Fitting a Minibinder to an Ester Cyclase from Pinibacter

This site on a Pinibacter ester cyclase poses a problem of mixed chemistry. Methionines and phenylalanines, mostly in loops, lie among lysines and polar side chains, so a binder must cover greasy surface without stranding groups that need water or a hydrogen-bond partner.

The target sequence is MKHSFGALMLFTCLYAVTACNNNPQKPQVTDPTMPVVEHVDSAAIKTERNKATALASIDAFNSHNVDGVLKDAVTDLVDYGDGSGMVFKGRDSIKAMIAQYLKAFSDTKGENISVIAEGNKVAVFGTWSGKFTGEFMGMKPNGKSYKYDDVDIFTFNDAGQITSHRSTQNGKLMWMQLGVNMK

The starting design, a 92-residue minibinder, is GVYLLKVKVESDKGNDYKLHIRVYKAPDGDVSILEPMHWDKDGDLLELQVVDVKNEKDAVKMKADLSDGSTLRVTIDKKDLKVKVKLKEPDN

In silico complex, binder last:
Amino acid sequence: MKHSFGALMLFTCLYAVTACNNNPQKPQVTDPTMPVVEHVDSAAIKTERNKATALASIDAFNSHNVDGVLKDAVTDLVDYGDGSGMVFKGRDSIKAMIAQYLKAFSDTKGENISVIAEGNKVAVFGTWSGKFTGEFMGMKPNGKSYKYDDVDIFTFNDAGQITSHRSTQNGKLMWMQLGVNMK
Amino acid sequence: GVYLLKVKVESDKGNDYKLHIRVYKAPDGDVSILEPMHWDKDGDLLELQVVDVKNEKDAVKMKADLSDGSTLRVTIDKKDLKVKVKLKEPDN
Repeated sequence: MKHSFGALMLFTCLYAVTACNNNPQKPQVTDPTMPVVEHVDSAAIKTERNKATALASIDAFNSHNVDGVLKDAVTDLVDYGDGSGMVFKGRDSIKAMIAQYLKAFSDTKGENISVIAEGNKVAVFGTWSGKFTGEFMGMKPNGKSYKYDDVDIFTFNDAGQITSHRSTQNGKLMWMQLGVNMK
Repeated sequence: GVYLLKVKVESDKGNDYKLHIRVYKAPDGDVSILEPMHWDKDGDLLELQVVDVKNEKDAVKMKADLSDGSTLRVTIDKKDLKVKVKLKEPDN
């Protein structure tokens, strides 16, 4: 199982953030000796919050707003890249990596965004594209483009902060599409 | 700050390789490896698996396996970012 340097990739979309302006009002129950306890599935509320946070991170990436991408991440964030074994630690170092990527692929965008979530995980599906127009890791840009489907998987703590990220597309695919000879 | 460390590497068999390492040096002096990239003697990019990273007081150390079967050991001094590299090619 070999590891590749993957693009750390994120994405266009639709923010359908449902701002739940919780109008608390529901008709008052009139039994004064028993408090009304509205059963609220707190796991579902946390899951919807986590989806909104993941999509906000994606929007920041698509706006090339580097500070916004990890705004809601823990300081000790871990990024597993494409899952092939590379591990990046630290929110500030990962933000710096994102900044370098966006300089080299300044038109990076994600399209056709959809999202699912369960428990403390959110998976964001998208089609990602970009053009190699700036120097990256000492490689001269060649103006070639990549385009492929990927899934970005975020994990969350109970406070709603991102604790980890990975993507699923093999990072070698991007380099092959960009014409980089890779063994 | 972000730094790109460019290293010419001579293997245990005398072949010349190229290693580029992007690092982040935090204000407190800690150093994180962001991305290593390694090219073989023919100029092809090799897939690289990081096997271990040790973050010591004065250095960060990385061990990696490469897709051609070679192994890479890197030590980066945290103060001056000097890089020491050992590259062992597989037996033929």

All structures and binding outcomes here come from computed models of the complex, not from measurement.

At the start, the binder's first three strands meet the target helix spanning D92 to Q100 and the target loop around M137. Its fourth strand pairs with the end of the target chain, at N181 and K183. Each round applies one or two swaps to the current lead, initially the starting design.

Round 1 tries K6Y/I21T, which is predicted to bind far worse. Binder K6 and I21 only graze target E135 and M137, respectively, yet the variant has no reliable docked position. Threonine may weaken the binder's own hydrophobic packing, but the two swaps cannot be judged separately.

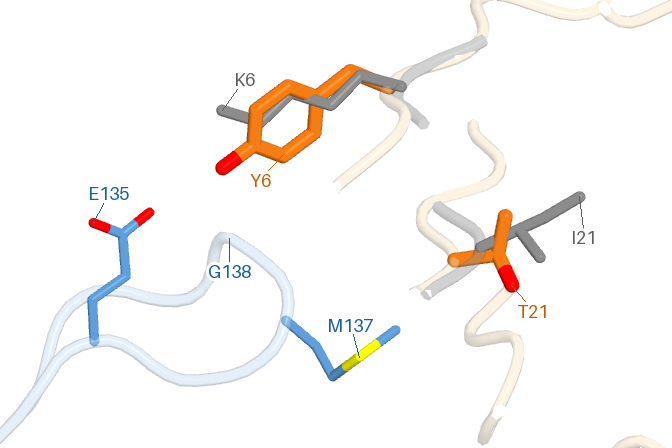
K6Y/I21T is overlaid on the lead's pose near target E135, M137 and G138, with old side chains gray, new ones orange and target residues blue. These views use one predicted model apiece and draw its polar contacts as dashes; the description keeps to bonds found in a majority of the models.

In round 2, Y24K/V50Y makes predicted affinity fall steeply. Binder Y24 lies against target D92, S93 and A96, and binder V50 touches target M86. The variant cannot be placed with confidence, perhaps because the helix loses a flat ring, or because a larger side chain crowds the methionine.

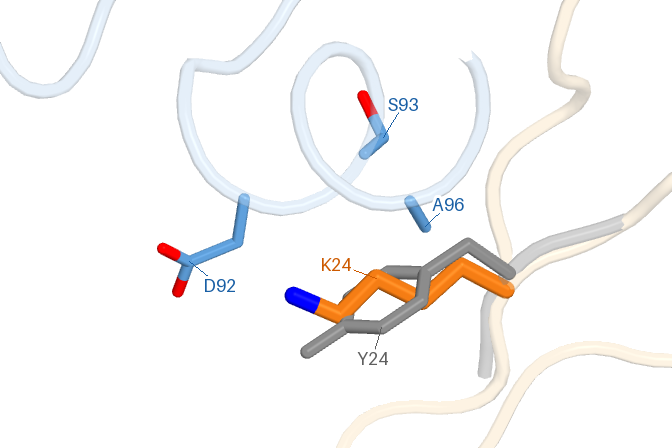
Y24K is overlaid on the lead's pose beside target D92, S93 and A96.

Round 3 tests E47T, which is predicted to be tolerated, with no real change. The binder's loop glutamate forms a salt bridge with target K172 and touches target H3, M182 and K183. Threonine loses the bridge but still touches K172, keeps the backbone pairing with K183 and adds a hydrogen bond to that residue's backbone. The charge therefore seems dispensable, though the lead retains E47.

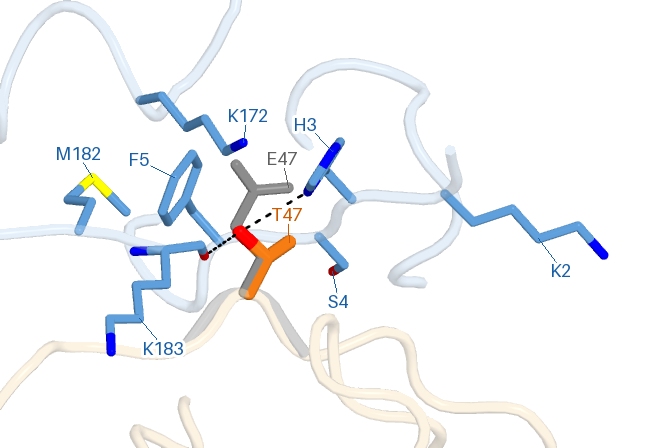
E47T is shown with target residues including H3, K172, M182 and K183.

Round 4's L46I is a far poorer predicted binder. Binder L46, on strand 4, rests against target K183, whereas the isoleucine variant yields no dependable complex. Since the two side chains are isomers, branching next to the backbone may be the difficulty.

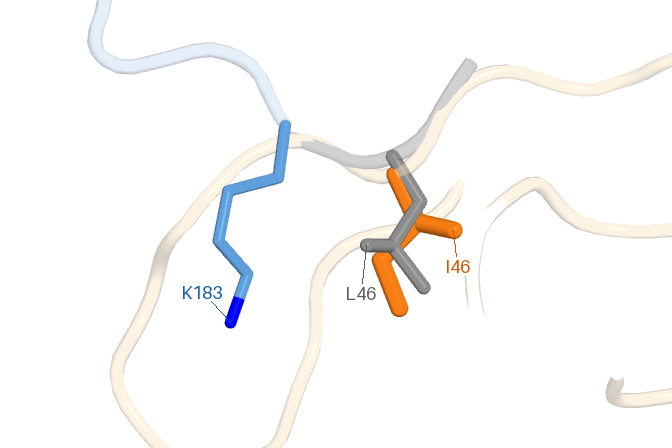
L46I is superimposed on the lead's pose next to target K183.

With L45F in round 5, predicted affinity drops sharply. Binder L45 fits against target V180 and M182 while its backbone hydrogen-bonds to target N181 and K183. No trustworthy pose emerges with phenylalanine, whose ring may be too bulky to let the backbones pair.

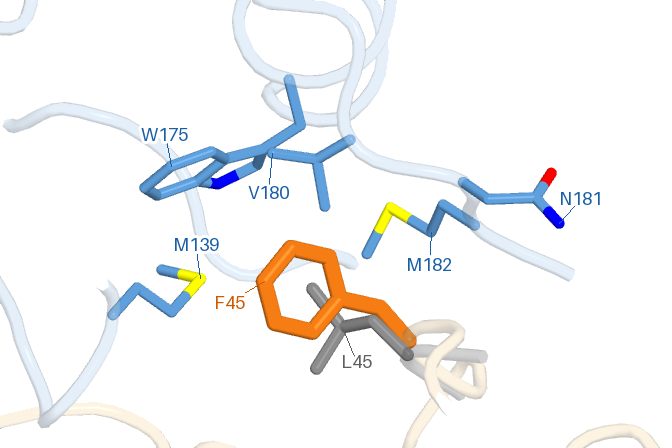
L45F is overlaid on the lead's pose among target M139, W175 and V180 to M182.

Round 6 combines L45V/L66I and is far inferior by the score. Binder L66, on strand 6, has no lasting target contact, and the variant's placement is uncertain. Valine may fall short of target V180 and M182, though the second swap could also disturb the fold.

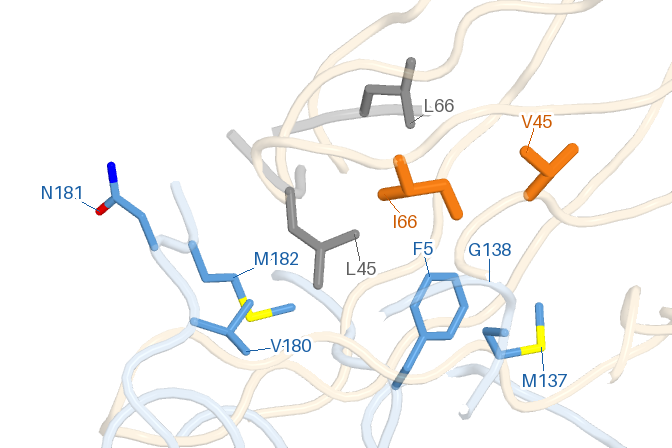
L45V/L66I is laid onto the lead's pose, with target F5, M137, V180 and M182 in view.

Round 7 introduces E10K/E35L, which is predicted to bind better. Binder position 10 makes no steady target contact with either side chain. On strand 3, L35 lies against target F136 and M137, as the glutamate did. Replacing a charge beside these nonpolar residues plausibly lowers the cost of shedding water, although neither swap is tested alone. Both pass into the current lead.

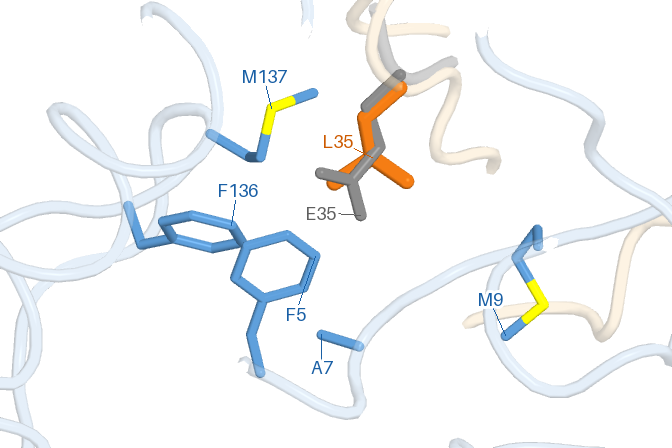
E35L is shown with target residues including F5, F136 and M137.

In round 8, R22K/Q49N is predicted to be severely damaging. Binder R22, on strand 2, hydrogen-bonds to target Q100 and leans on target M137, while binder Q49 just brushes target S84. The variant finds no convincing pose. Both replacements are shorter, so lost reach is one possible cause.

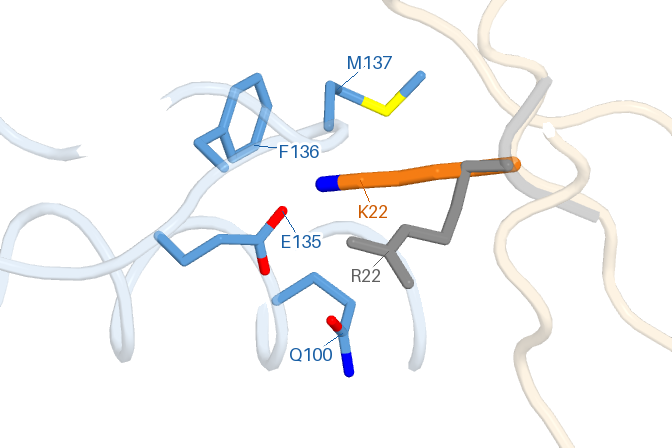
R22K is overlaid on the lead's pose near target Q100 and E135 to M137.

Round 9 makes the swap L66P, and predicted affinity falls a long way. Binder L66 has no regular target partner, yet docking becomes unreliable. Proline lacks a backbone NH and restricts backbone angles, so it probably distorts strand 6.

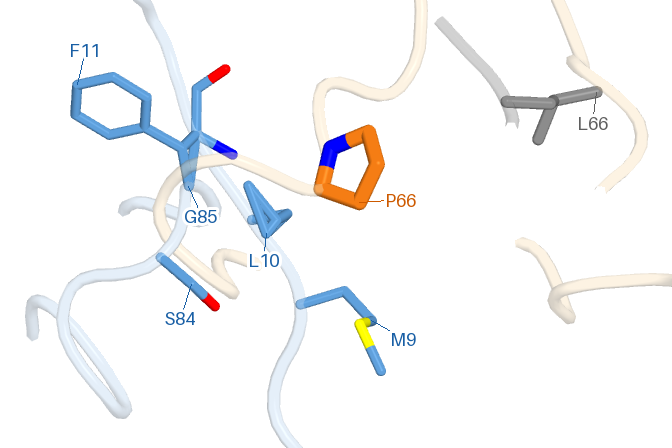
L66P is laid onto the lead's pose, with target M9 to F11, S84 and G85 drawn.

K79D, in round 10, leaves predicted affinity about level. Neither side chain at this binder loop position engages the target. Elsewhere, binder L35 and L48 pick up contact with target F5, without evident benefit, and the swap is not kept.

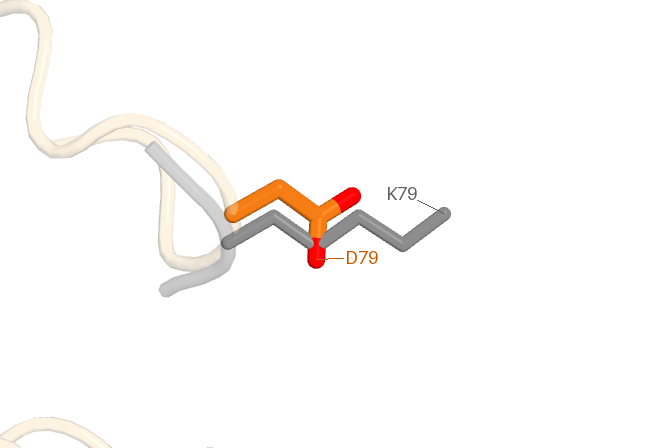
K79D is shown with no target residue close enough to draw.

Round 11 pairs D44L/S67N, giving a much poorer predicted binder. Binder D44 makes a hydrogen bond to target N181 and a salt bridge to target K183, whose backbone also bonds to binder S67. Leucine's side chain can form neither of the aspartate's polar links, which may explain the lack of a reliable pose, but S67N could contribute.

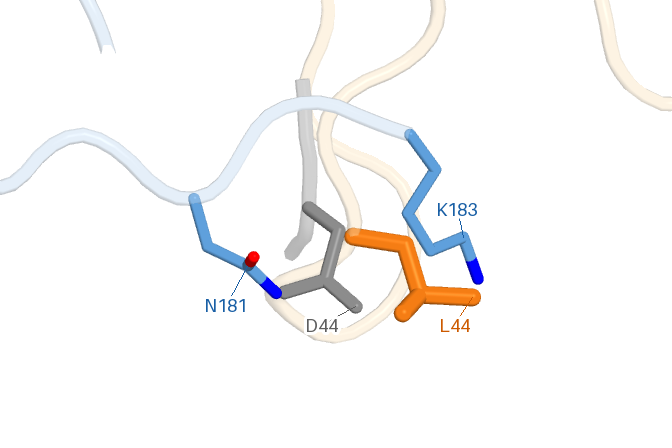
D44L is superimposed on the lead's pose beside target N181 and K183.

Round 12 tests R22M, and predicted affinity rises. Methionine gives up the hydrogen bond to target Q100, still touches target Q100 and M137, and adds target M97. The pose shifts, bringing binder M37 and L45 against target F5. A flexible, uncharged chain appears to suit the space between the two target methionines, and R22M joins the current lead.

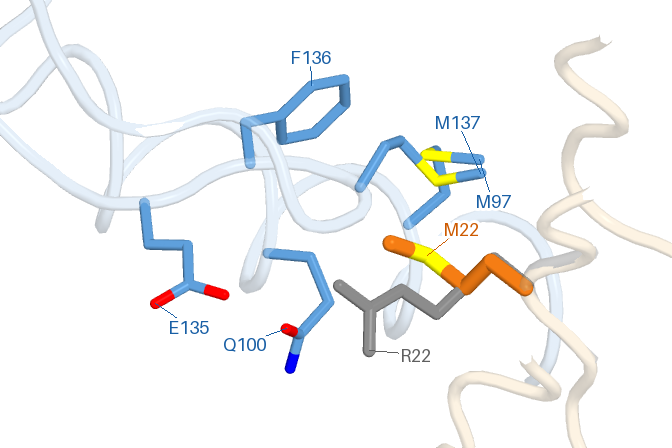
R22M is shown among target M97, Q100 and E135 to M137.

Round 13's M22F/I33L is predicted to bind much worse. Binder F22 keeps target Q100 and M137 but exchanges target M97 for F136, and binder position 33 loses its faint touch on target F88. The pose moves, and binder M37 and L45 leave target F5. The rigid ring may force this movement, although I33L cannot be excluded.

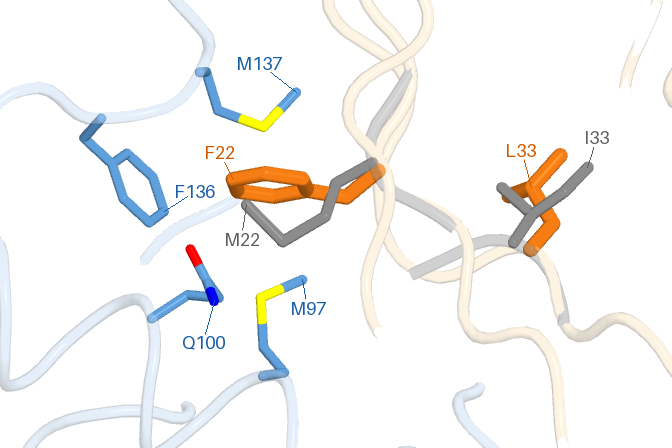
M22F/I33L is shown with target M97, Q100, F136 and M137.

Round 14 applies K79D to the lead that now carries M22, and the result is far inferior by the score. No dependable complex is found, and the contacts do not explain why. A swap that is neutral in one background need not be neutral in another.

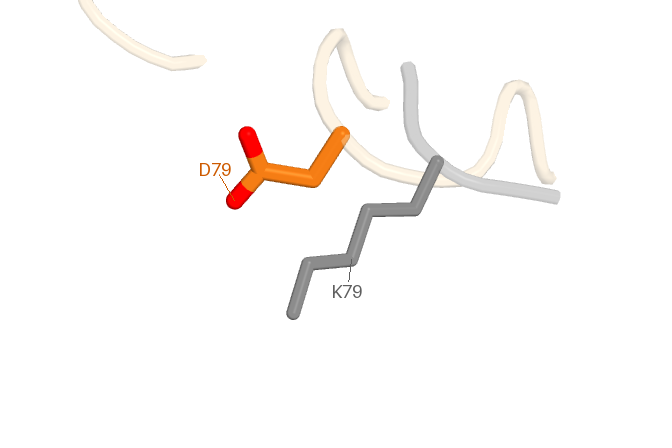
K79D appears with no target residue within drawing range.

In round 15, K6I/Y24N lowers predicted affinity greatly. Binder K6 only skims target E135 and G138, whereas binder Y24 covers target D92, S93 and A96. The variant's placement is unresolved. Together with round 2, this suggests that the target helix favors the aromatic ring, though Y24 is never changed alone.

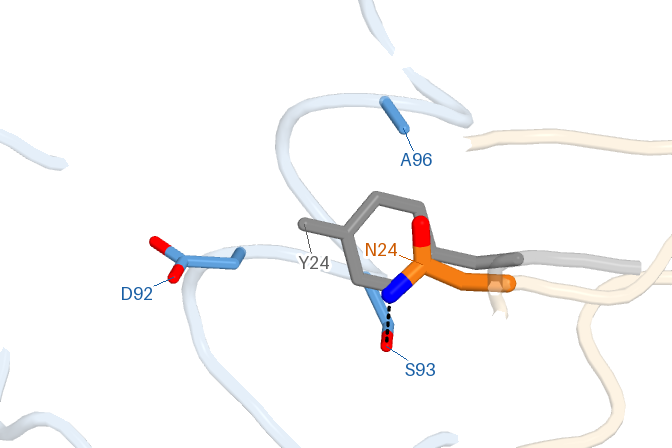
Y24N is shown beside target D92, S93 and A96.

Round 16 tries D65F, a poorer predicted binder. Neither side chain at this strand 6 position holds a target contact, yet binder M37 and L45 lose target F5, and binder D44 loses its hydrogen bond to target N181. The effect seems indirect, perhaps passing through the binder's sheet, and the lead stands.

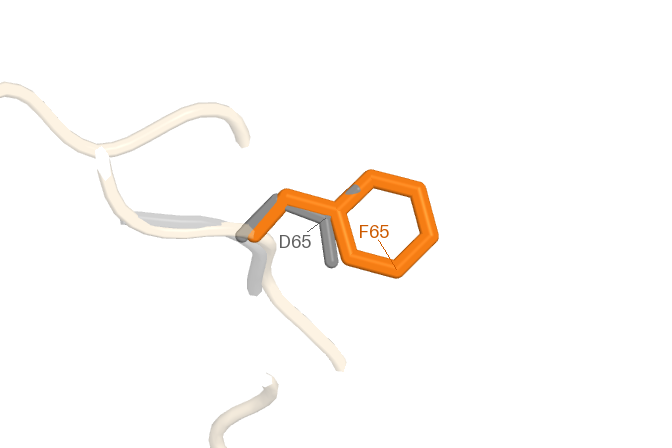
D65F is shown with no target residue near enough to include.

The best design is that of round 12, carrying E10K/R22M/E35L. It is predicted to bind far better than the start, and its interface is modelled with confidence.

Its sequence is GVYLLKVKVKSDKGNDYKLHIMVYKAPDGDVSILLPMHWDKDGDLLELQVVDVKNEKDAVKMKADLSDGSTLRVTIDKKDLKVKVKLKEPDN

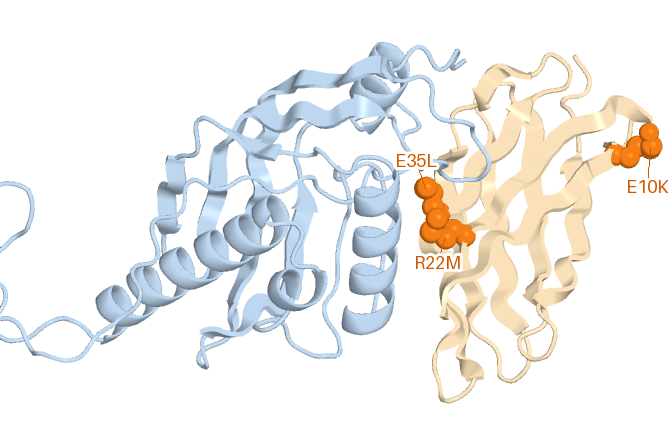
The final complex shows the target in pale blue and the binder in pale orange, with the E10K/R22M/E35L side chains as orange spheres.

The predictions favor a nonpolar center on the binder: flexible methionine at 22 and, probably, leucine at 35, both against target M97 and M137. Binder L34, M37 and W39 extend this patch but are untested, while an aromatic ring at binder position 24 appears to suit the target helix.

Along the end of the target chain, the models favor binder leucines at 45 and 46, backbone pairing through 45 and 47, and probably the polar links of binder D44 and S67. Position 47 accepts glutamate or threonine. The predictions argue against charge in the nonpolar center, reshaped leucines on strand 4, proline at 66 and possibly a rigid ring at 22. Even binder positions that do not touch the target, such as 65 and 79, cannot be assumed free to change.